Researcher: A tyrosine on one of the target's helices touches several residues of this 64-residue minibinder. The target is a HAD domain-containing protein from Delftia.

Target sequence: MQAVATPPRGLLLLDIDDVLCLSNPFSVYHARGALSRPNDETKDEPKDIWKKLFHAEAVAALQELMAECRPLVVLTSSWLEIMDRQHFVEVFRRTGLGAVAEALHPYWDAPAGLGVSRQVAIARWLEAHHRGEPLLILDDLRSGESLVESEWDAAGHQILCAVDQGFHHGLLPPAIRALRTPYVRPAYW

Starting binder: QPEYKRYLDKDEVDFVKIFLKRKKNRGYSDEEIIEAFVANFGDDFIRKKGFTVEQLREILRELQ

Backbone model:
């Protein structure tokens, strides 16, 4: 075993609502509208939408997590229902999260689909693509209700942000630890 | 004017239409589209604003 190996890049399974976006005042509705505006046509785009779409402390904390751990990012958000990869790249670049945009996994989305809980969507993605890398599921208590007391939570690889608080610096130590700790998925034996 | 405009402003109607059109373009049935809308946006539109599944169907019919 060589002693200088760069740690394996972890996987960040990232939610947006109640992690980054607190809808106070801007939400997915404002972001999607802004992304639909023709270049030469004016709409009533709020002046500060990209500064205020995501909660400032959540952005700062996520910037630090990205710098410390350099994970590949997989999106698990309901925003997947109305946004494509390039919409997300633009949102992240405009909100100060360019490191997230640059780190999107080749299999970058884990949509829930009809009748599929967040937990099932994540489990399916991990079964298909996870190869023992460190991982963090970063979600919230509302969107991630199905994740409460999950196997990933018990293993220290999940953070559920409080509704209306989002990600913040107090959550960085466990987030960093999760992204530096390999995770072996249990066999169904 | 259509009844759903009592509950949703123009930007909210535009958002709904974007969602519905994306799902139609991907081949989902009307029933599947309605289920997906309720699952992802029902709290914001239906619970909080009083928008209804019947109004959602009305907009969906307008897009056909």
């Amino acid at each position: 075993m060589q002693a200088v190996a760069t740690p394996p890049r972890g996987l960040l399974l990232l939610d947006i609502d109640d992690v980054l976006c607190l809808s106070n005042p801007f939400s997915v509705y404002h972001a999607r509208g802004a992304l639909s505006r023709p270049n030469d046509e004016t709409k009533d785009e709020p002046k500060d939408i990209w500064k205020k779409l995501f909660h400032a402390e959540a952005v700062a904390a996520l910037q630090e997590l990205m710098a410390e751990c350099r994970p590949l990012v997989v999106l698990t958000s309901s925003w997947l229902e109305i946004m494509d990869r390039q919409h997300f790249v633009e949102v992240f670049r405009r909100t100060g999260l360019g490191a997230v945009a640059e780190a999107l996994h080749p299999y970058w989305d884990a949509p829930a689909g009809l009748g599929v809980s967040r937990q099932v969507a994540i489990a399916r993605w991990l079964e298909a693509h996870h190869r023992g890398e460190p991982l963090l599921i970063l979600d919230d208590l509302r969107s991630g209700e199905s994740l409460v007391e999950s196997e990933w939570d018990a293993a220290g690889h999940q953070i559920l942000c409080a509704v209306d608080q989002g990600f913040h610096h107090g959550l960085l130590p466990p987030a960093i630890r999760a992204l530096r700790t390999p995770y072996v998925r249990p066999a169904y034996w | 004017q259509p009844e759903y405009k009592r509950y949703l402003d123009k930007d909210e109607v535009d958002f709904v239409k974007i969602f519905l059109k994306r799902k139609k373009n991907r081949g989902y049935s009307d029933e599947e589209i309605i289920e997906a809308f309720v699952a992802n946006f029902g709290d914001d539109f239906i619970r909080k604003k009083g928008f209804t599944v019947e109004q959602l169907r009305e907009i969906l019919r307008e897009l056909q």

Modeller: That is target Y29, flanked at the site by V28, S78, E81, I82 and L114. All structures and effects on binding here are computed, not measured.

Researcher: What about L8F/E12M/A39F? None of these binder residues touches the target steadily.

Modeller: The mutant is expected to enhance affinity greatly and becomes the parent sequence. Binder M12 packs on target Y29, F39 grazes G113, and F8 makes no steady contact. Binder D11 also reaches Y29, while D44 leaves it and F41 shifts to V28 and S78. Methionine plausibly suits the aromatic ring better than glutamate, but no change is isolated.

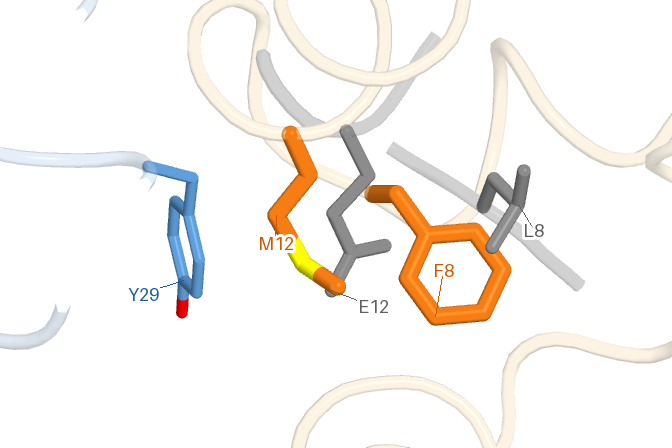
E12M and L8F near target Y29, with old side chains gray, new ones orange and target residues blue. In every panel, a dashed line is a polar contact in that particular model; the text follows the consensus of the predictions, so the two can differ.

Researcher: And D44L? In helix 3, binder D44 now hydrogen-bonds to target S27.

Modeller: This is expected to enhance affinity and is carried forward. Leucine packs on target S27 and Y29, although binder K49 loses touch with Y29. Nonpolar cover beside the ring is probably worth more than the aspartate's hydrogen bond.

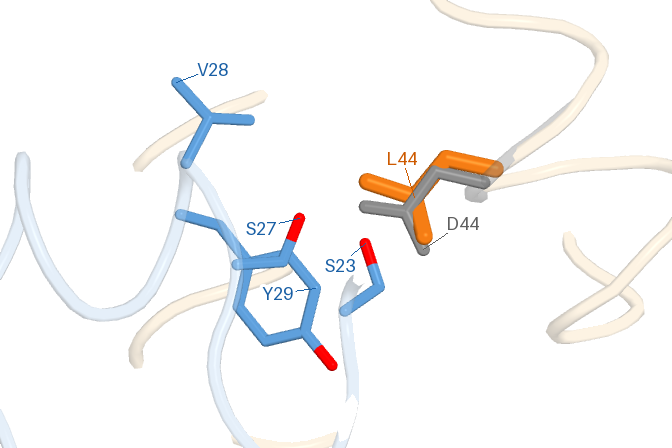
D44L beside target S23, S27, V28 and Y29.

Researcher: What of D11Y/I33Q/N40H? Binder D11 packs on target Y29 and pairs with R37, I33 has no steady contact, and N40 rests on S78 and E81.

Modeller: Together they are expected to enhance affinity, and all join the parent sequence. Binder Y11 covers target Y29, H30, G33 and P46 and hydrogen-bonds to the backbone of target D44. Binder H40 adds hydrogen bonds to S78, F39 gains contact with L114, and Q33 stays clear. Broader packing and the new bonds could both contribute.

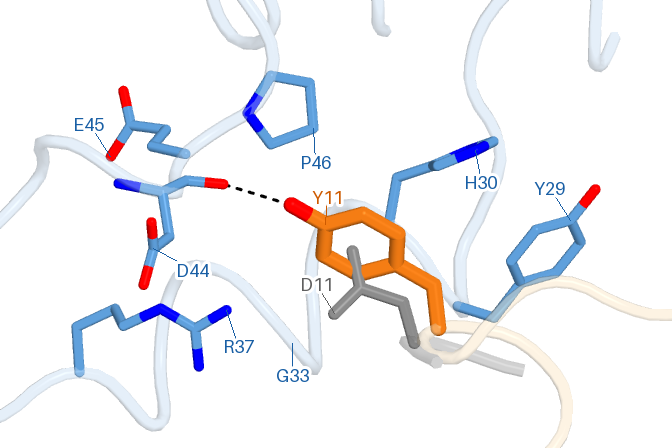
D11Y among target Y29, H30, G33, R37, D44 and P46.

Researcher: How does I18L fare? That helix 2 isoleucine packs on target R32.

Modeller: Predicted affinity is about the same, so I18 stays. Leucine touches both R32 and I82 on the target, while binder H40 loses a hydrogen bond to S78. Either aliphatic shape seems to fit.

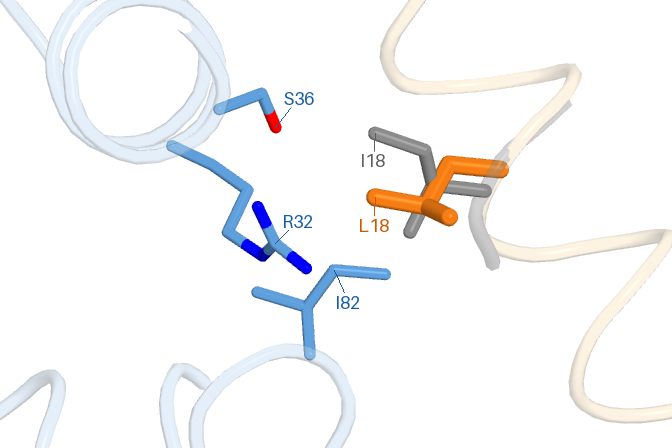
I18L near target R32, S36 and I82.

Researcher: And K48Q, where the binder's lysine only brushes target D18 and D164?

Modeller: It is expected to leave affinity essentially unchanged and is not kept. Glutamine grazes target R142, and binder H40 again loses a bond to S78. Such glancing contacts probably contribute little.

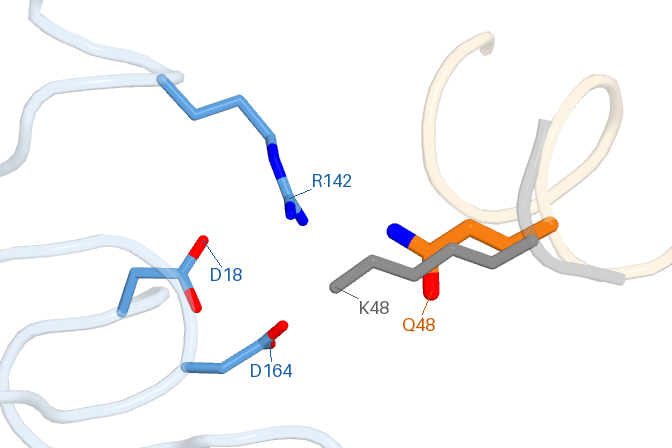
K48Q near target D18, R142 and D164.

Researcher: Consider R22K/F41H/F45Y. Binder R22 hydrogen-bonds to the backbone of target E81, packs on I82 and forms a salt bridge with D84. F41 lies on V28 and S78, and F45 on Y29.

Modeller: This mutant is expected to reduce affinity sharply and is dropped. No reliable pose emerges, so its contacts are unknown. Lysine offers fewer hydrogen-bonding options than arginine, and both replacement rings are more polar. Any of these could matter.

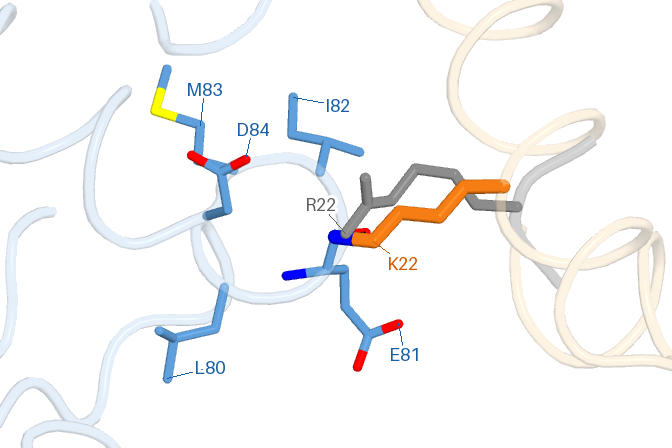
R22K beside target E81, I82, M83 and D84.

Researcher: What does K5E do? Binder K5, in helix 1, has no steady target contact.

Modeller: Little difference in affinity is expected, and K5 remains. Glutamate makes no steady contact either, which likely explains why reversing the charge goes unnoticed.

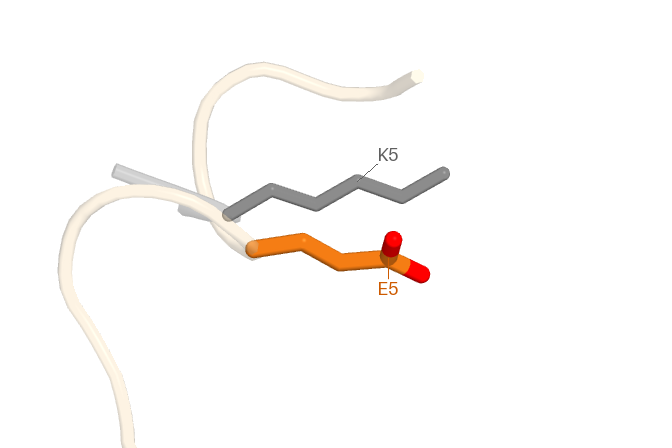
K5E, with no target residue near enough to draw.

Researcher: And D9W/K23H/F41T? Binder D9 skims target Y29 and H30, K23 forms a salt bridge with E81, and F41 packs on V28 and S78.

Modeller: A large reduction in affinity is expected, so the parent sequence stands. Binder W9 and T41 have no steady contacts, while H23 hydrogen-bonds to and packs on target E81. Contacts around target L114 also rearrange. Threonine may be too small to replace the ring, though losing the salt bridge could hurt too.

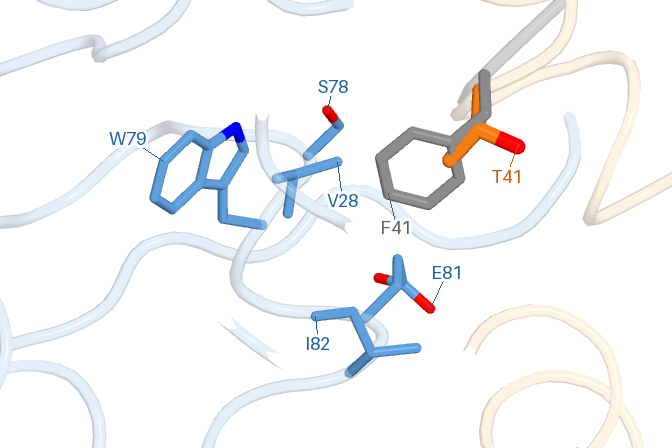
F41T near target V28, S78, W79, E81 and I82.

Researcher: What about K10E/F39Y/F41W? Binder K10 sits near the like-charged target R37, F39 covers A112, G113 and L114, and F41 touches V28 and S78.

Modeller: Affinity is expected to hold roughly steady, and the mutant is set aside. Binder E10 has no steady contact, and Y39 keeps target G113 and L114. W41 keeps V28 and S78 and adds W79. A larger hydrophobic ring appears tolerable there, although the changes could offset one another.

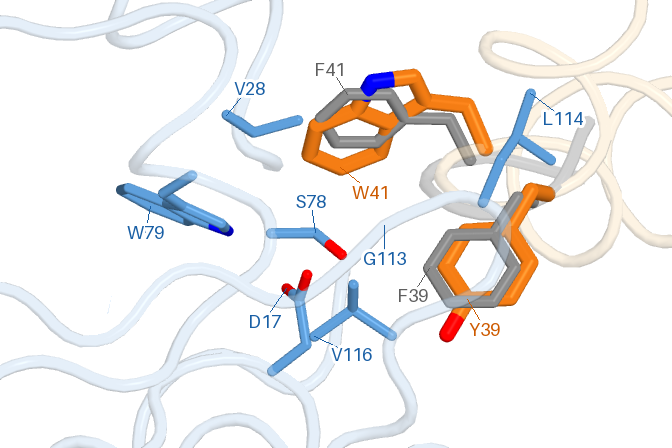
F39Y and F41W among target V28, S78, W79, G113 and L114.

Researcher: How about E32D/H40N/L44Y? Binder E32 grazes target L114, H40 hydrogen-bonds to S78 and packs on it and E81, and L44 packs on Y29.

Modeller: The combination is expected to reduce affinity considerably and is discarded. Binder D32 still grazes L114, but N40 retains only E81. Y44 contacts target S23, S27 and Y29, hydrogen-bonding to S27, while binder Y11 loses H30. The lost S78 bonds may be costly, or the bulkier tyrosine may shift the binder.

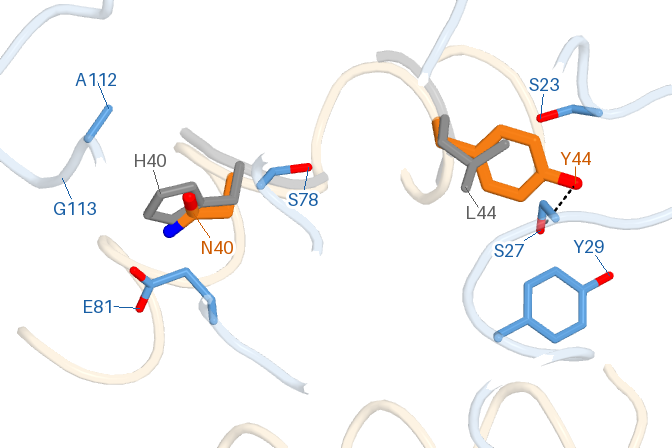
L44Y and H40N near target S23, S27, Y29, S78 and E81.

Researcher: And E32T, at that light contact between the binder and target L114?

Modeller: Expected affinity hardly moves, so E32 stays. Threonine brushes L114 just as lightly, suggesting that this position bears little load.

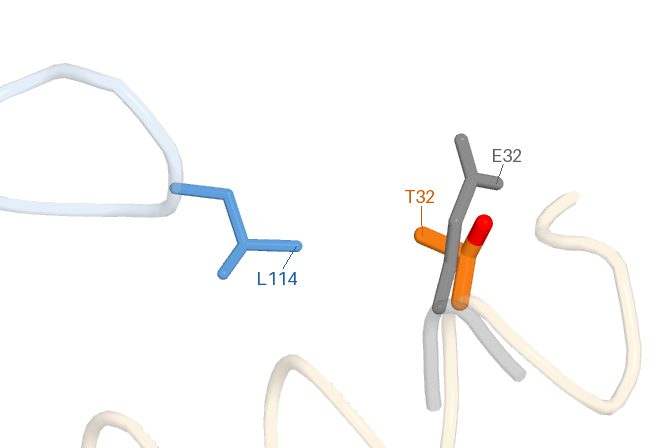
E32T beside target L114.

Researcher: What happens with Y28V/F41R/F45I? Binder Y28, in a loop, skims target L114. F41 lies on target V28 and S78, and F45 on Y29.

Modeller: They are expected to reduce affinity steeply and are not adopted. The mutant cannot be placed on the target with confidence. A charge against target V28 seems unfavorable, but removing three aromatic rings at once leaves the cause open.

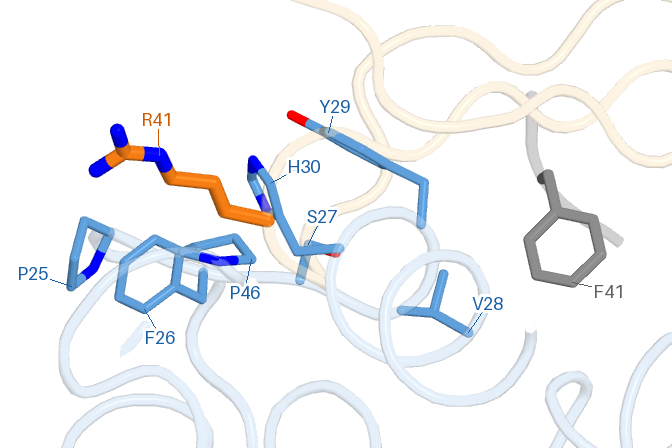
F41R laid onto the parent sequence's pose, near target S27, V28, Y29 and H30.

Researcher: What about E32D alone, shortening the binder glutamate that grazes target L114?

Modeller: No appreciable effect on affinity is expected, and it is not kept. Aspartate makes the same faint contact. That points to H40N, L44Y or both as the source of the earlier predicted loss.

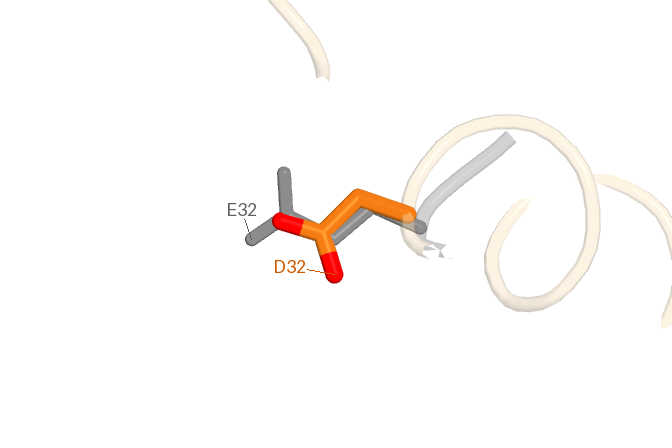
E32D, with no target residue close enough to show.

Researcher: And F39L? The binder's phenylalanine covers the target loop at A112, G113 and L114.

Modeller: This change is expected to enhance affinity and enters the parent sequence. Leucine keeps G113 and L114 but releases A112. Binder Y28 now packs on L114 as E35 leaves it, R47 forms a salt bridge with target D164, and K49 regains Y29. A smaller hydrophobic side chain may let the binder settle better, though its own contacts don't explain the gain.

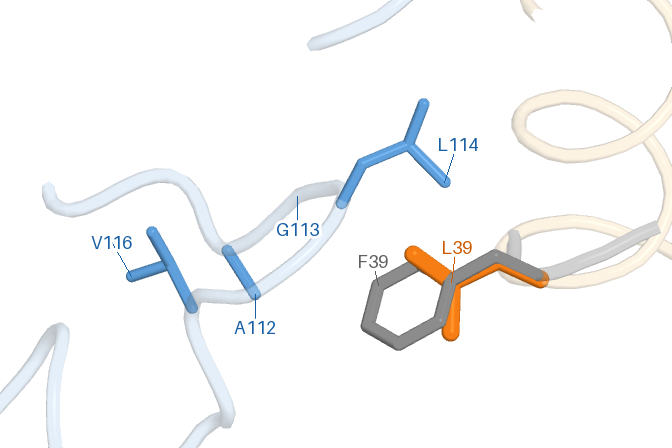
F39L against target A112, G113, L114 and V116.

Researcher: What of M12I/F19L/F41H? Binder M12 packs on target Y29, F19 on E81 and I82, and F41 on V28, S78 and E81.

Modeller: This is expected to reduce affinity greatly, and the parent sequence is retained. There is no trustworthy pose to inspect. Every mutant with histidine, threonine or arginine at binder position 41 fares badly, suggesting a need for hydrophobic bulk, but each carries other changes too.

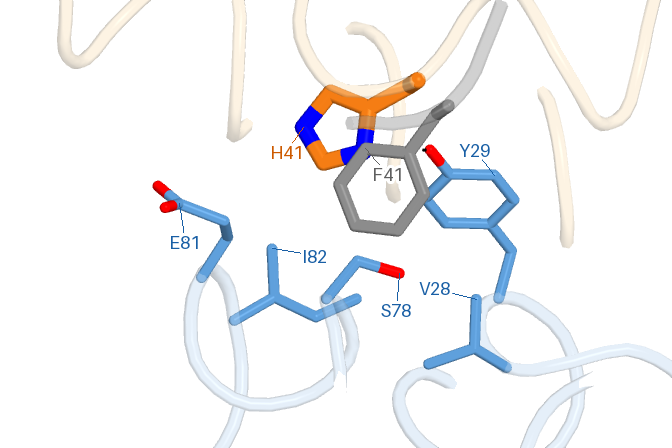
F41H near target V28, Y29, S78, E81 and I82.

Researcher: Which design is best overall?

Modeller: The one carrying L8F/D11Y/E12M/I33Q/A39L/N40H/D44L. Its interface is confidently modelled, and it is expected to enhance affinity greatly over the start.

Final binder: QPEYKRYFDKYMVDFVKIFLKRKKNRGYSDEEQIEAFVLHFGDLFIRKKGFTVEQLREILRELQ

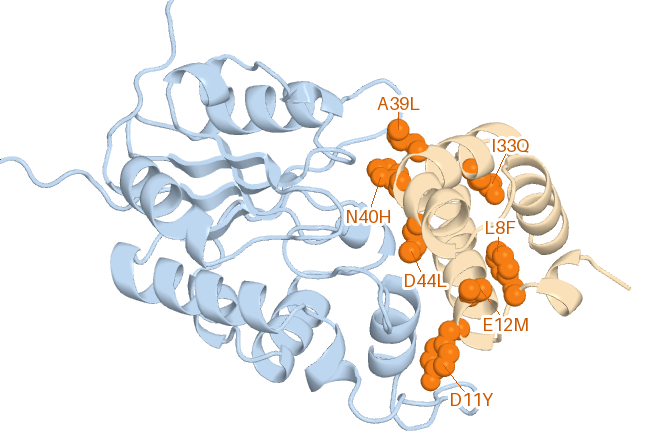
The final complex, with the target pale blue, the binder pale orange and side chains that differ from the start as orange spheres.

Researcher: So what does this target want from a binder?

Modeller: The predictions favor hydrophobic cover around target Y29, supplied by binder Y11, M12, F15, L44 and F45, with F15, I18 and F19 against target I82. They favor a large hydrophobic ring at binder position 41, against target V28 and S78, and leucine over phenylalanine at 39, against G113 and L114. The single changes with the clearest support are D44L and F39L.

Polar partners complete the modelled interface. Binder H40 hydrogen-bonds to target S78, R22 pairs with D84, and K23 with E81. Binder R47 and K48 reach target D18 and D164, and D43 pairs with R142, although K48 seemed dispensable in an earlier parent sequence. Binder positions 5, 18 and 32 tolerate the changes tried.

The predictions argue against small, polar or charged residues at 41, and against combining H40N with L44Y, though both warnings rest on mutants with several changes.